The surface this nanobody covers is a patch of strands, a short helical turn and neighboring loops, where greasy side chains mix with acidic ones. It belongs to a DUF3006 domain-containing protein from Halobacteria. Every structure and binding effect here is computed rather than measured, coming from models of the complex and an assessment of their interfaces.

Target sequence: MTTHVYTGVVDRIVDDTTAVILLERNGTTIEQLDVPKETLPTDGQHEGAVFEITVRFAIESMEYLPETEVDRKQAAQDRLDGLSKRLGESDDDAESTESQ

Starting nanobody: QVQLQESGGGLVAAGGSLRLSCAASGNISLIILSGWYRQAPGKERELVASIVLDGRTKYADSVKGRFTISRDNAKNTVYLAMASLKPEDTAVYYCAAFDPFRGRGGGSGEGAYNYWGQGTQVTVSS

In silico complex, binder last:
């Protein structure tokens, strides 16, 4: 069983019923949760409240995504092809990388 | 995806007791709010009881002192113990849950919940 600890900050209360919580880890917002205000600890049901949120989870399933894998490979290859083309074009053979 | 399954409904004489259970299964991350709702024929669905993760509860006035909501976090199960049952308690009882990591919800009333059970019939005879 794996435990993760986040900092949760109430960003705002919408319609006096819904708390928008920003989950942070290492100072970076990683997720937004919308929860009923009444589910927050009673002393923290306001904008600006800060919580330590501990979540326990386990892997419930794994599904292989072959199409996504192909797409990611193609995107990485496209970035490499673009970089190689820029390097080739910039050196015009007469002004190759040696001028740098 | 989370699934809720109610059980424990049935026919009971007035003054009797029943215990409803709601087992949550599937891809659960963290249920922070659970509730029981009921709908009698020809009536709007109404809140019976709710319980938040930290144990705080709310009850409809019509059931206070007779019904008790509780949860077993290890089993992802919520219970409704019903005592001193009346014919007016006859309804389909629905379990509801909110897991903020598994979809939209978080509003007010029924909008707070992102998962609902199919319901279980409770019939109280006079």
């Amino acid at each position: 069983m794996t435990t993760h600890v986040y900092t949760g900050v109430v960003d705002r209360i919408v319609d006096d019923t819904t708390a928008v919580i920003l989950l942070e880890r290492n100072g970076t917002t990683i997720e937004q949760l919308d929860v009923p205000k009444e589910t927050l600890p009673t002393d923290g049901q306001h904008e600006g409240a800060v919580f330590e949120i501990t979540v326990r989870f386990a892997i419930e399933s794994m599904e292989y995504l072959p199409e996504t894998e192909v797409d990611r490979k193609q995107a990485a290859q496209d970035r490499l092809d673009g970089l190689s083309k820029r390097l080739g074009e910039s050196d015009d053979d007469a002004e190759s990388t040696e001028s740098q | 995806q989370v699934q809720l399954q109610e059980s424990g409904g049935g026919l009971v004489a007035a003054g009797g007791s029943l215990r409803l259970s709601c087992a949550a299964s599937g891809n659960i991350s963290l249920i922070i709010l659970s509730g029981w709702y009921r709908q009698a024929p020809g009536k709007e669905r109404e809140l019976v009881a709710s319980i938040v993760l930290d144990g705080r509860t709310k009850y409809a006035d019509s059931v206070k002192g007779r019904f008790t909501i509780s949860r077993d976090n290890a089993k992802n199960t919520v219970y409704l113990a019903m005592a001193s049952l009346k014919p007016e308690d006859t309804a389909v009882y629905y379990c509801a849950a909110f897991d903020p990591f598994r979809g939209r919800g978080g509003g007010s009333g029924e909008g707070a919940y992102n998962y609902w059970g199919q319901g279980t019939q409770v019939t109280v005879s006079s």

Residues are numbered sequentially along each chain, without an antibody numbering scheme. Each mutant is built on the running best and compared with it. The starting design, which has no reliable docked position, holds that role first.

Q: What does Gly106→Tyr do in the binder's CDR3?

A: Predicted affinity is about unchanged. The tyrosine only grazes target Thr18 and Asp34, so its ring apparently adds little, and the starting design stays.

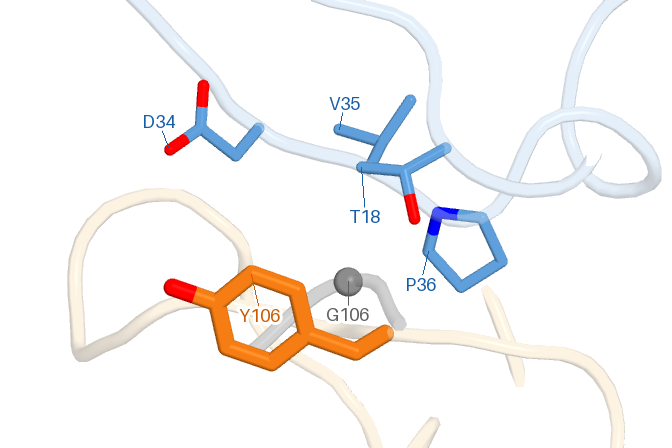
Gly106→Tyr beside target Thr18, Asp34, Val35 and Pro36, with the old side chain gray, the new one orange and target residues blue. These views use one predicted model apiece and draw its polar contacts as dashes; the description keeps to bonds found in a majority of the models.

Q: How about Arg56→Ile in CDR2?

A: Predicted affinity falls. A long, charged side chain gives way to a branched, greasy one, but neither design docks convincingly, so contacts cannot explain the drop.

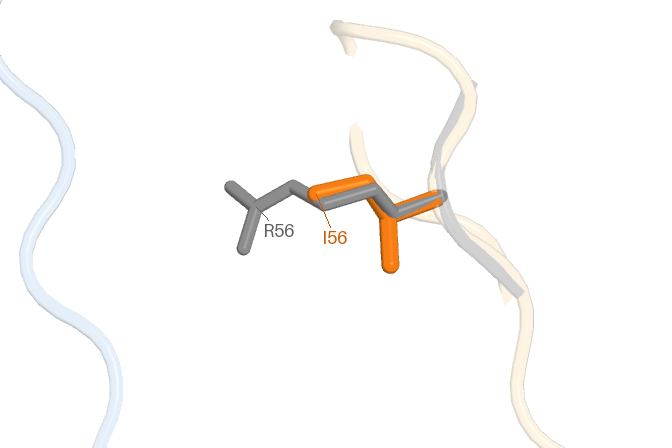
Arg56→Ile, with the old binder laid onto the new pose and no target residue close enough to draw.

Q: What comes of Phe98→Met + Gly106→Val, both in CDR3?

A: The pair is computed to be neutral. The methionine rests on target Pro36 and the valine brushes Thr18 and Asp34, without a net benefit.

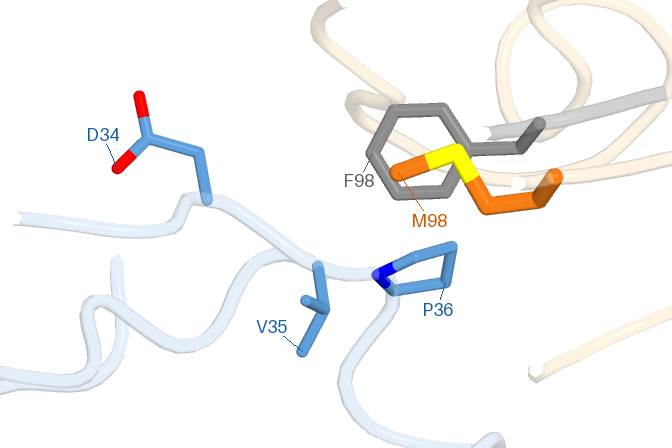
Phe98→Met near target Asp34, Val35 and Pro36.

Q: And Arg56→Ile + Phe98→Arg?

A: This combination is computed to be unfavorable, and no dependable pose emerges. Arg56→Ile was already costly alone, so the effect of charging position 98 remains unclear.

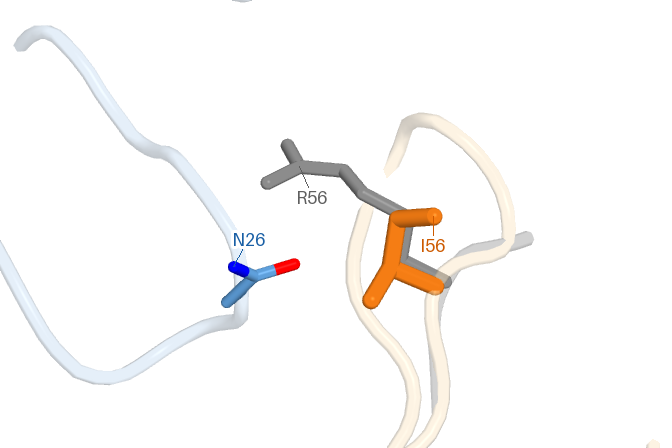
Arg56→Ile near target Asn26, with the old binder laid onto the new pose.

Q: What happens with Asn27→Asp in CDR1 + Gly106→Ser?

A: Predicted binding hardly moves. These modest polar changes leave the docking uncertain, and the starting design remains the running best.

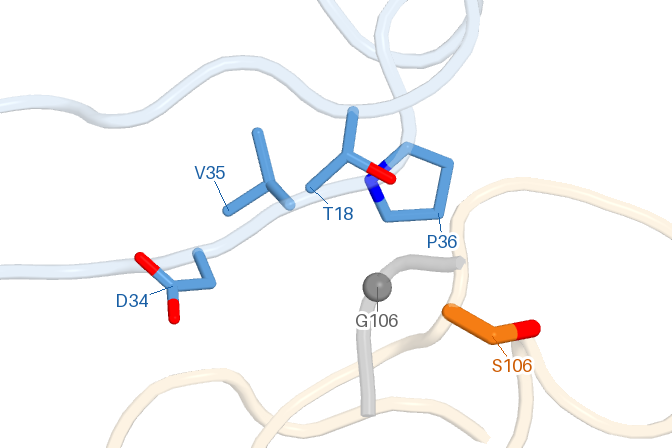
Gly106→Ser near target Thr18, Asp34, Val35 and Pro36.

Q: What about Gly26→Arg in CDR1 + Arg102→Lys in CDR3?

A: Predicted affinity rises, and this mutant becomes the running best. A credible pose appears, although neither new side chain touches the target consistently. The added positive charge may suit this acidic protein, but contacts don't explain the gain, and neither substitution can be credited alone.

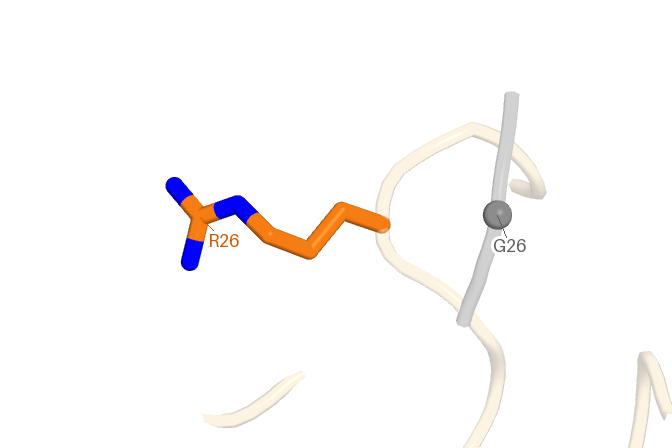
Gly26→Arg, with the old binder laid onto the new pose and no target residue near enough to show.

Q: How does Ser108→Arg in CDR3 fare?

A: It leaves predicted affinity level and is not kept. Unlike the serine, the arginine leans on target Thr17. Meanwhile, a backbone hydrogen bond to target Thr18 moves from binder Gly107 to Gly106, which looks like an even trade.

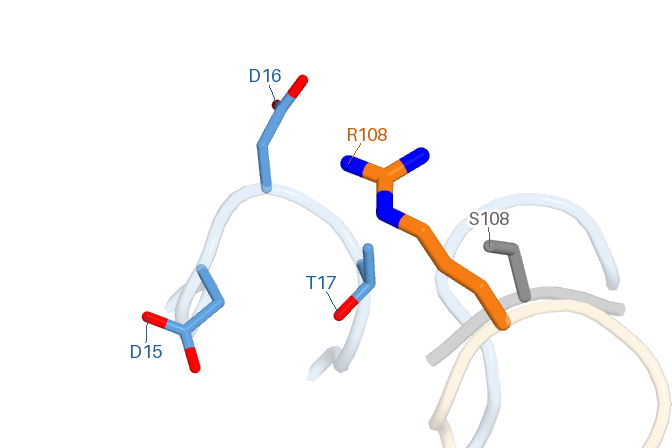
Ser108→Arg beside target Asp15, Asp16 and Thr17.

Q: What is the effect of Phe98→Leu + Pro100→Gly in CDR3?

A: The pair is predicted to diminish binding. In the running best, Phe98 lies against target Val35 and Pro36, and Pro100 against target Leu33 and Val35. The mutant has no trustworthy pose, perhaps because it both shrinks this hydrophobic contact and loosens the loop.

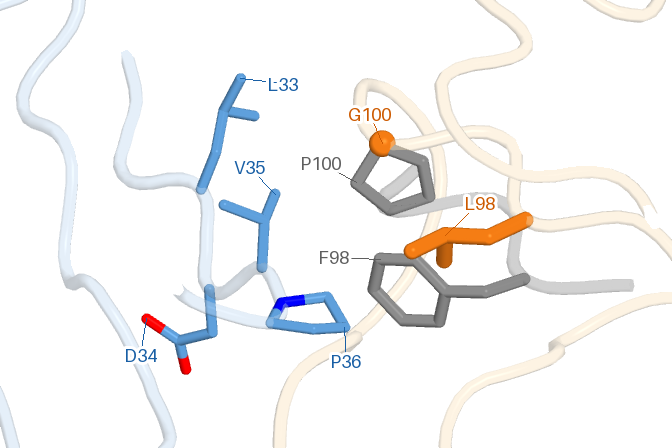
Phe98→Leu + Pro100→Gly facing target Leu33, Asp34, Val35 and Pro36.

Q: What does Arg56→Lys do?

A: Predicted affinity falls. Binder Arg56 hydrogen-bonds to the backbone of target Glu38 and Leu40, and with lysine the docking becomes uncertain. Since the charge is preserved, what probably matters is arginine's guanidinium group, which can reach several carbonyl oxygens at once.

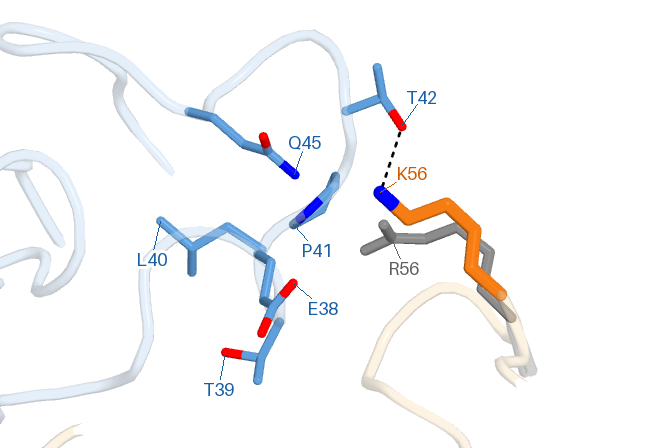
Arg56→Lys by the target stretch from Glu38 to Thr42, with Gln45.

Q: And Ile32→Ala in CDR1 + Arg56→His?

A: Together they are computed to be unfavorable, and the pose is no longer reliable. Alanine trims a side chain that sat against target Thr39, while histidine is probably too short for arginine's backbone bonds. Either could be responsible.

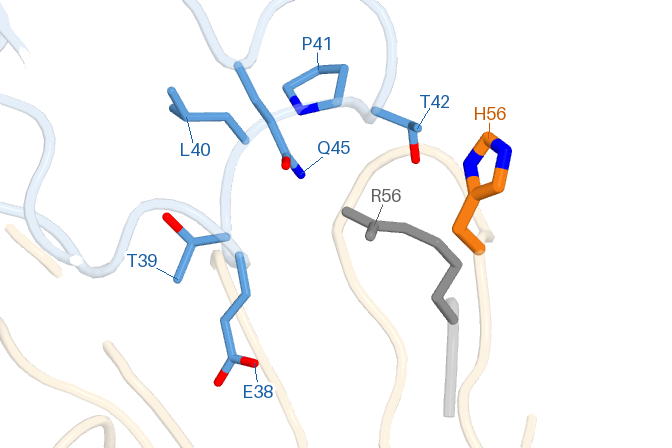
Arg56→His near target Glu38, Thr39, Leu40, Pro41, Thr42 and Gln45.

Q: What follows from Gly106→Asp?

A: Predicted affinity holds steady, and the running best stands. The glycine skimmed target Thr18, Val35 and Pro36, whereas the aspartate makes no lasting contact. Binder Gly107 also loses its hydrogen bond to Thr18, apparently at little cost.

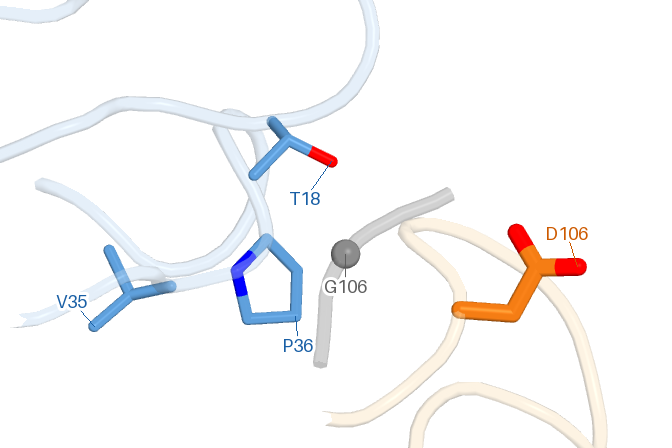
Gly106→Asp near target Thr18, Val35 and Pro36.

Q: How about Asn27→Thr?

A: This substitution is predicted to boost binding and is carried forward. Neither residue holds a steady contact, but elsewhere binder Leu30 settles on target Val55, Ile32 reaches target Val35, and Gly105 forms a backbone-to-backbone hydrogen bond with target Asp34. The β-branched threonine may act indirectly, by shaping CDR1.

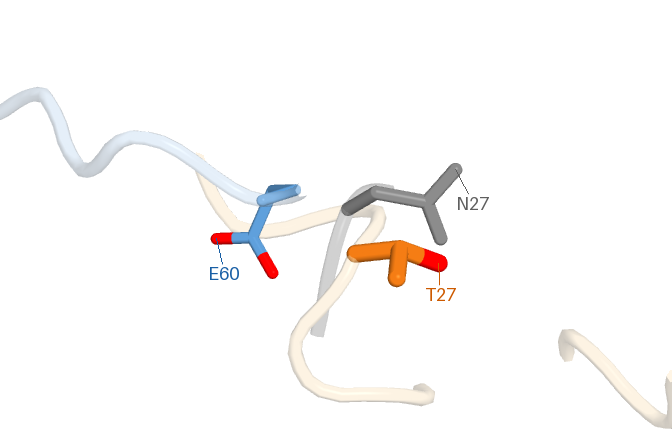
Asn27→Thr near target Glu60.

Q: What happens with Leu30→Asn in CDR1 + Gly106→Tyr?

A: Predicted affinity rises sharply, making this the running best. Where leucine touched target Val55, asparagine lies against the target's Arg56 and hydrogen-bonds to its backbone, a natural job for an amide beside a strand. Binder Lys102 gains a salt bridge to target Glu60, and Arg104 now rests on target Asp34.

Tyr106 makes only glancing contact with target Thr18 and Asp34. That hints at a larger role for Asn30, but neither substitution is tested alone on this background.

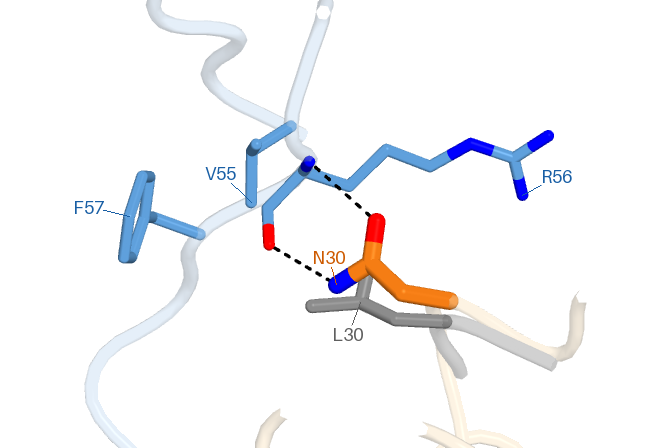
Leu30→Asn beside target Val55, Arg56 and Phe57.

Q: What about Arg56→Asn + Gly105→Asn?

A: Predicted affinity falls steeply, and no convincing pose survives. The pair alters two residues that grip the target's backbone: binder Arg56 at Glu38 and Leu40, and Gly105 at Asp34. Asparagine lacks arginine's reach, which fits the earlier losses at position 56, though the two effects are not separated here.

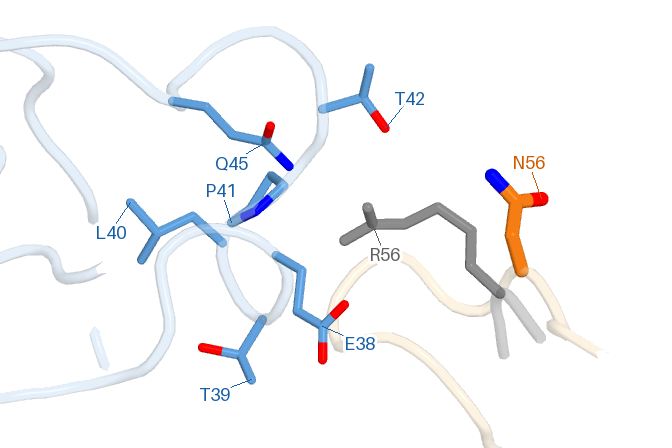
Arg56→Asn laid onto the earlier design's pose, near target Glu38 through Thr42 and Gln45.

Q: How does Ile32→Lys fare?

A: It is computed to be strongly unfavorable. The isoleucine nestles against target Val35 and Thr39, and with lysine the model cannot place the binder confidently. A flexible, charged side chain seems a poor match for this largely nonpolar spot.

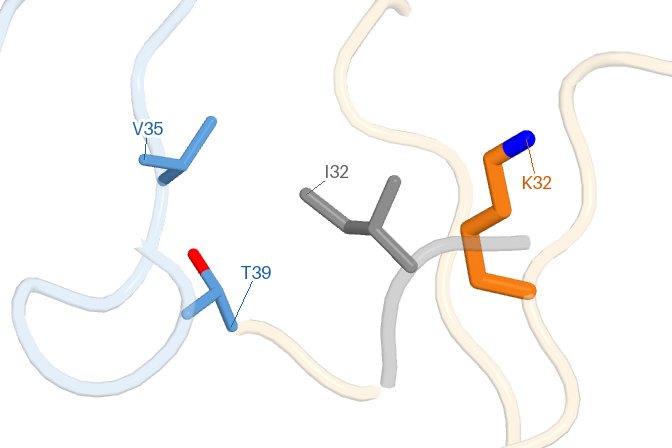
Ile32→Lys laid onto the earlier design's pose, beside target Val35 and Thr39.

Q: What comes of Asn30→Asp + Gly105→Arg?

A: The pair is predicted to diminish binding greatly. Aspartate lacks asparagine's donor group, and it only brushes target Val55 and Arg56, with the backbone hydrogen bond gone. Arg105 grazes target Asp34 without the bond that glycine made. The Lys102 salt bridge to target Glu60 and binder Ala112's contact with target Pro36 also disappear. The blame cannot be divided between the substitutions.

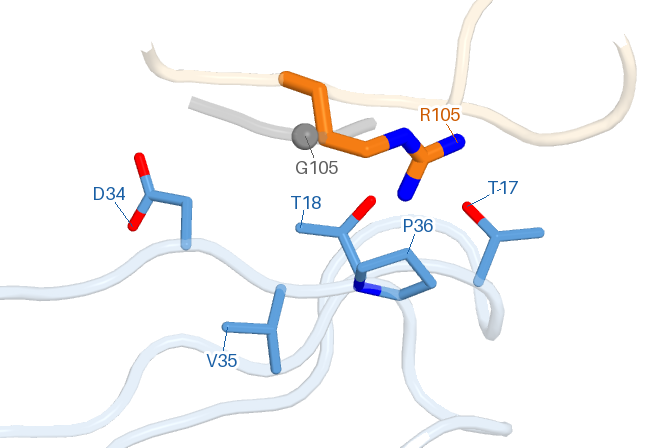
Gly105→Arg near target Thr17, Thr18, Asp34, Val35 and Pro36.

Q: And Ser29→Val in CDR1 + Gly105→Asn?

A: Predicted affinity stays about the same, so neither is kept. Serine hardly reached the target's Arg56, while valine presses on it and on target Met1. Asn105 gives up the backbone bond to target Asp34, but hydrogen-bonds to Thr18 and lies along Asp34, Val35 and Pro36. Binder Pro100 gains contact with Val35, while Arg104, Gly107 and Ala112 each lose a contact.

Gains and losses seem to cancel. Because Asn105 is tolerated here, Arg56→Asn looks the likelier cause of the earlier steep drop.

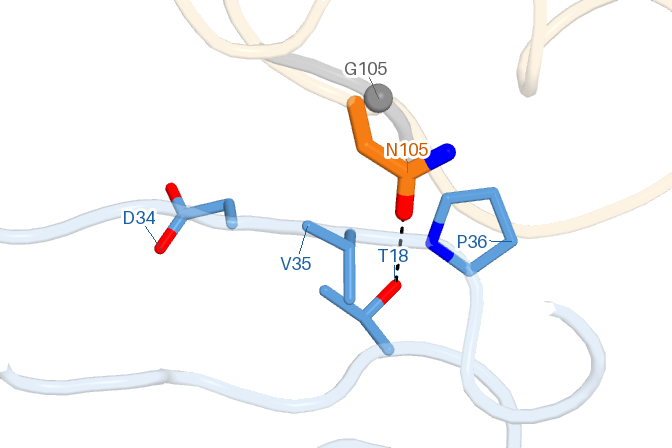
Gly105→Asn beside target Thr18, Asp34, Val35 and Pro36.

The best design overall carries Gly26→Arg + Asn27→Thr + Leu30→Asn + Arg102→Lys + Gly106→Tyr. Its predicted binding is far better than the starting design's, with moderate confidence in the modelled interface.

Final nanobody: QVQLQESGGGLVAAGGSLRLSCAASRTISNIILSGWYRQAPGKERELVASIVLDGRTKYADSVKGRFTISRDNAKNTVYLAMASLKPEDTAVYYCAAFDPFKGRGYGSGEGAYNYWGQGTQVTVSS

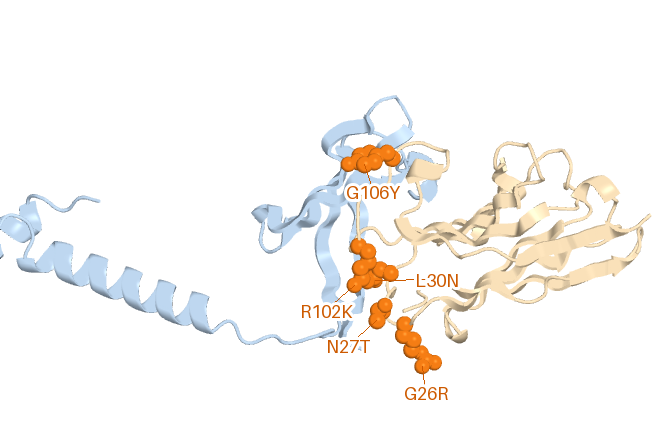
The final complex, with the target pale blue, the binder pale orange and side chains that differ from the start as orange spheres.

The predictions favor a hydrophobic center on this target. Binder Ile32, Leu33 and Val52 gather around target Thr39, Ile32 and Phe98 cover Val35, and Phe98 and Ala112 meet Pro36. Binder Pro100 and Phe101 lie on the target's Leu33, with Phe101 also reaching Leu23 and Val55.

Around that center, they favor hydrogen bonds to the target's backbone: arginine at binder position 56 for Glu38 and Leu40, asparagine at 30 for the target's Arg56, and the main chain of Gly105 for Asp34. Binder Lys58, Lys102 and Arg104 pair with the acidic Glu38, Glu60 and Asp34, respectively. Threonine is preferred to asparagine at 27, and it ends up against Glu60, while position 106 seems permissive.

The models argue against replacing binder Arg56, even with lysine, or putting lysine at 32. With less certainty, since these changes come in pairs, they also discourage shrinking Phe98 and Pro100, or combining aspartate at 30 with arginine at 105.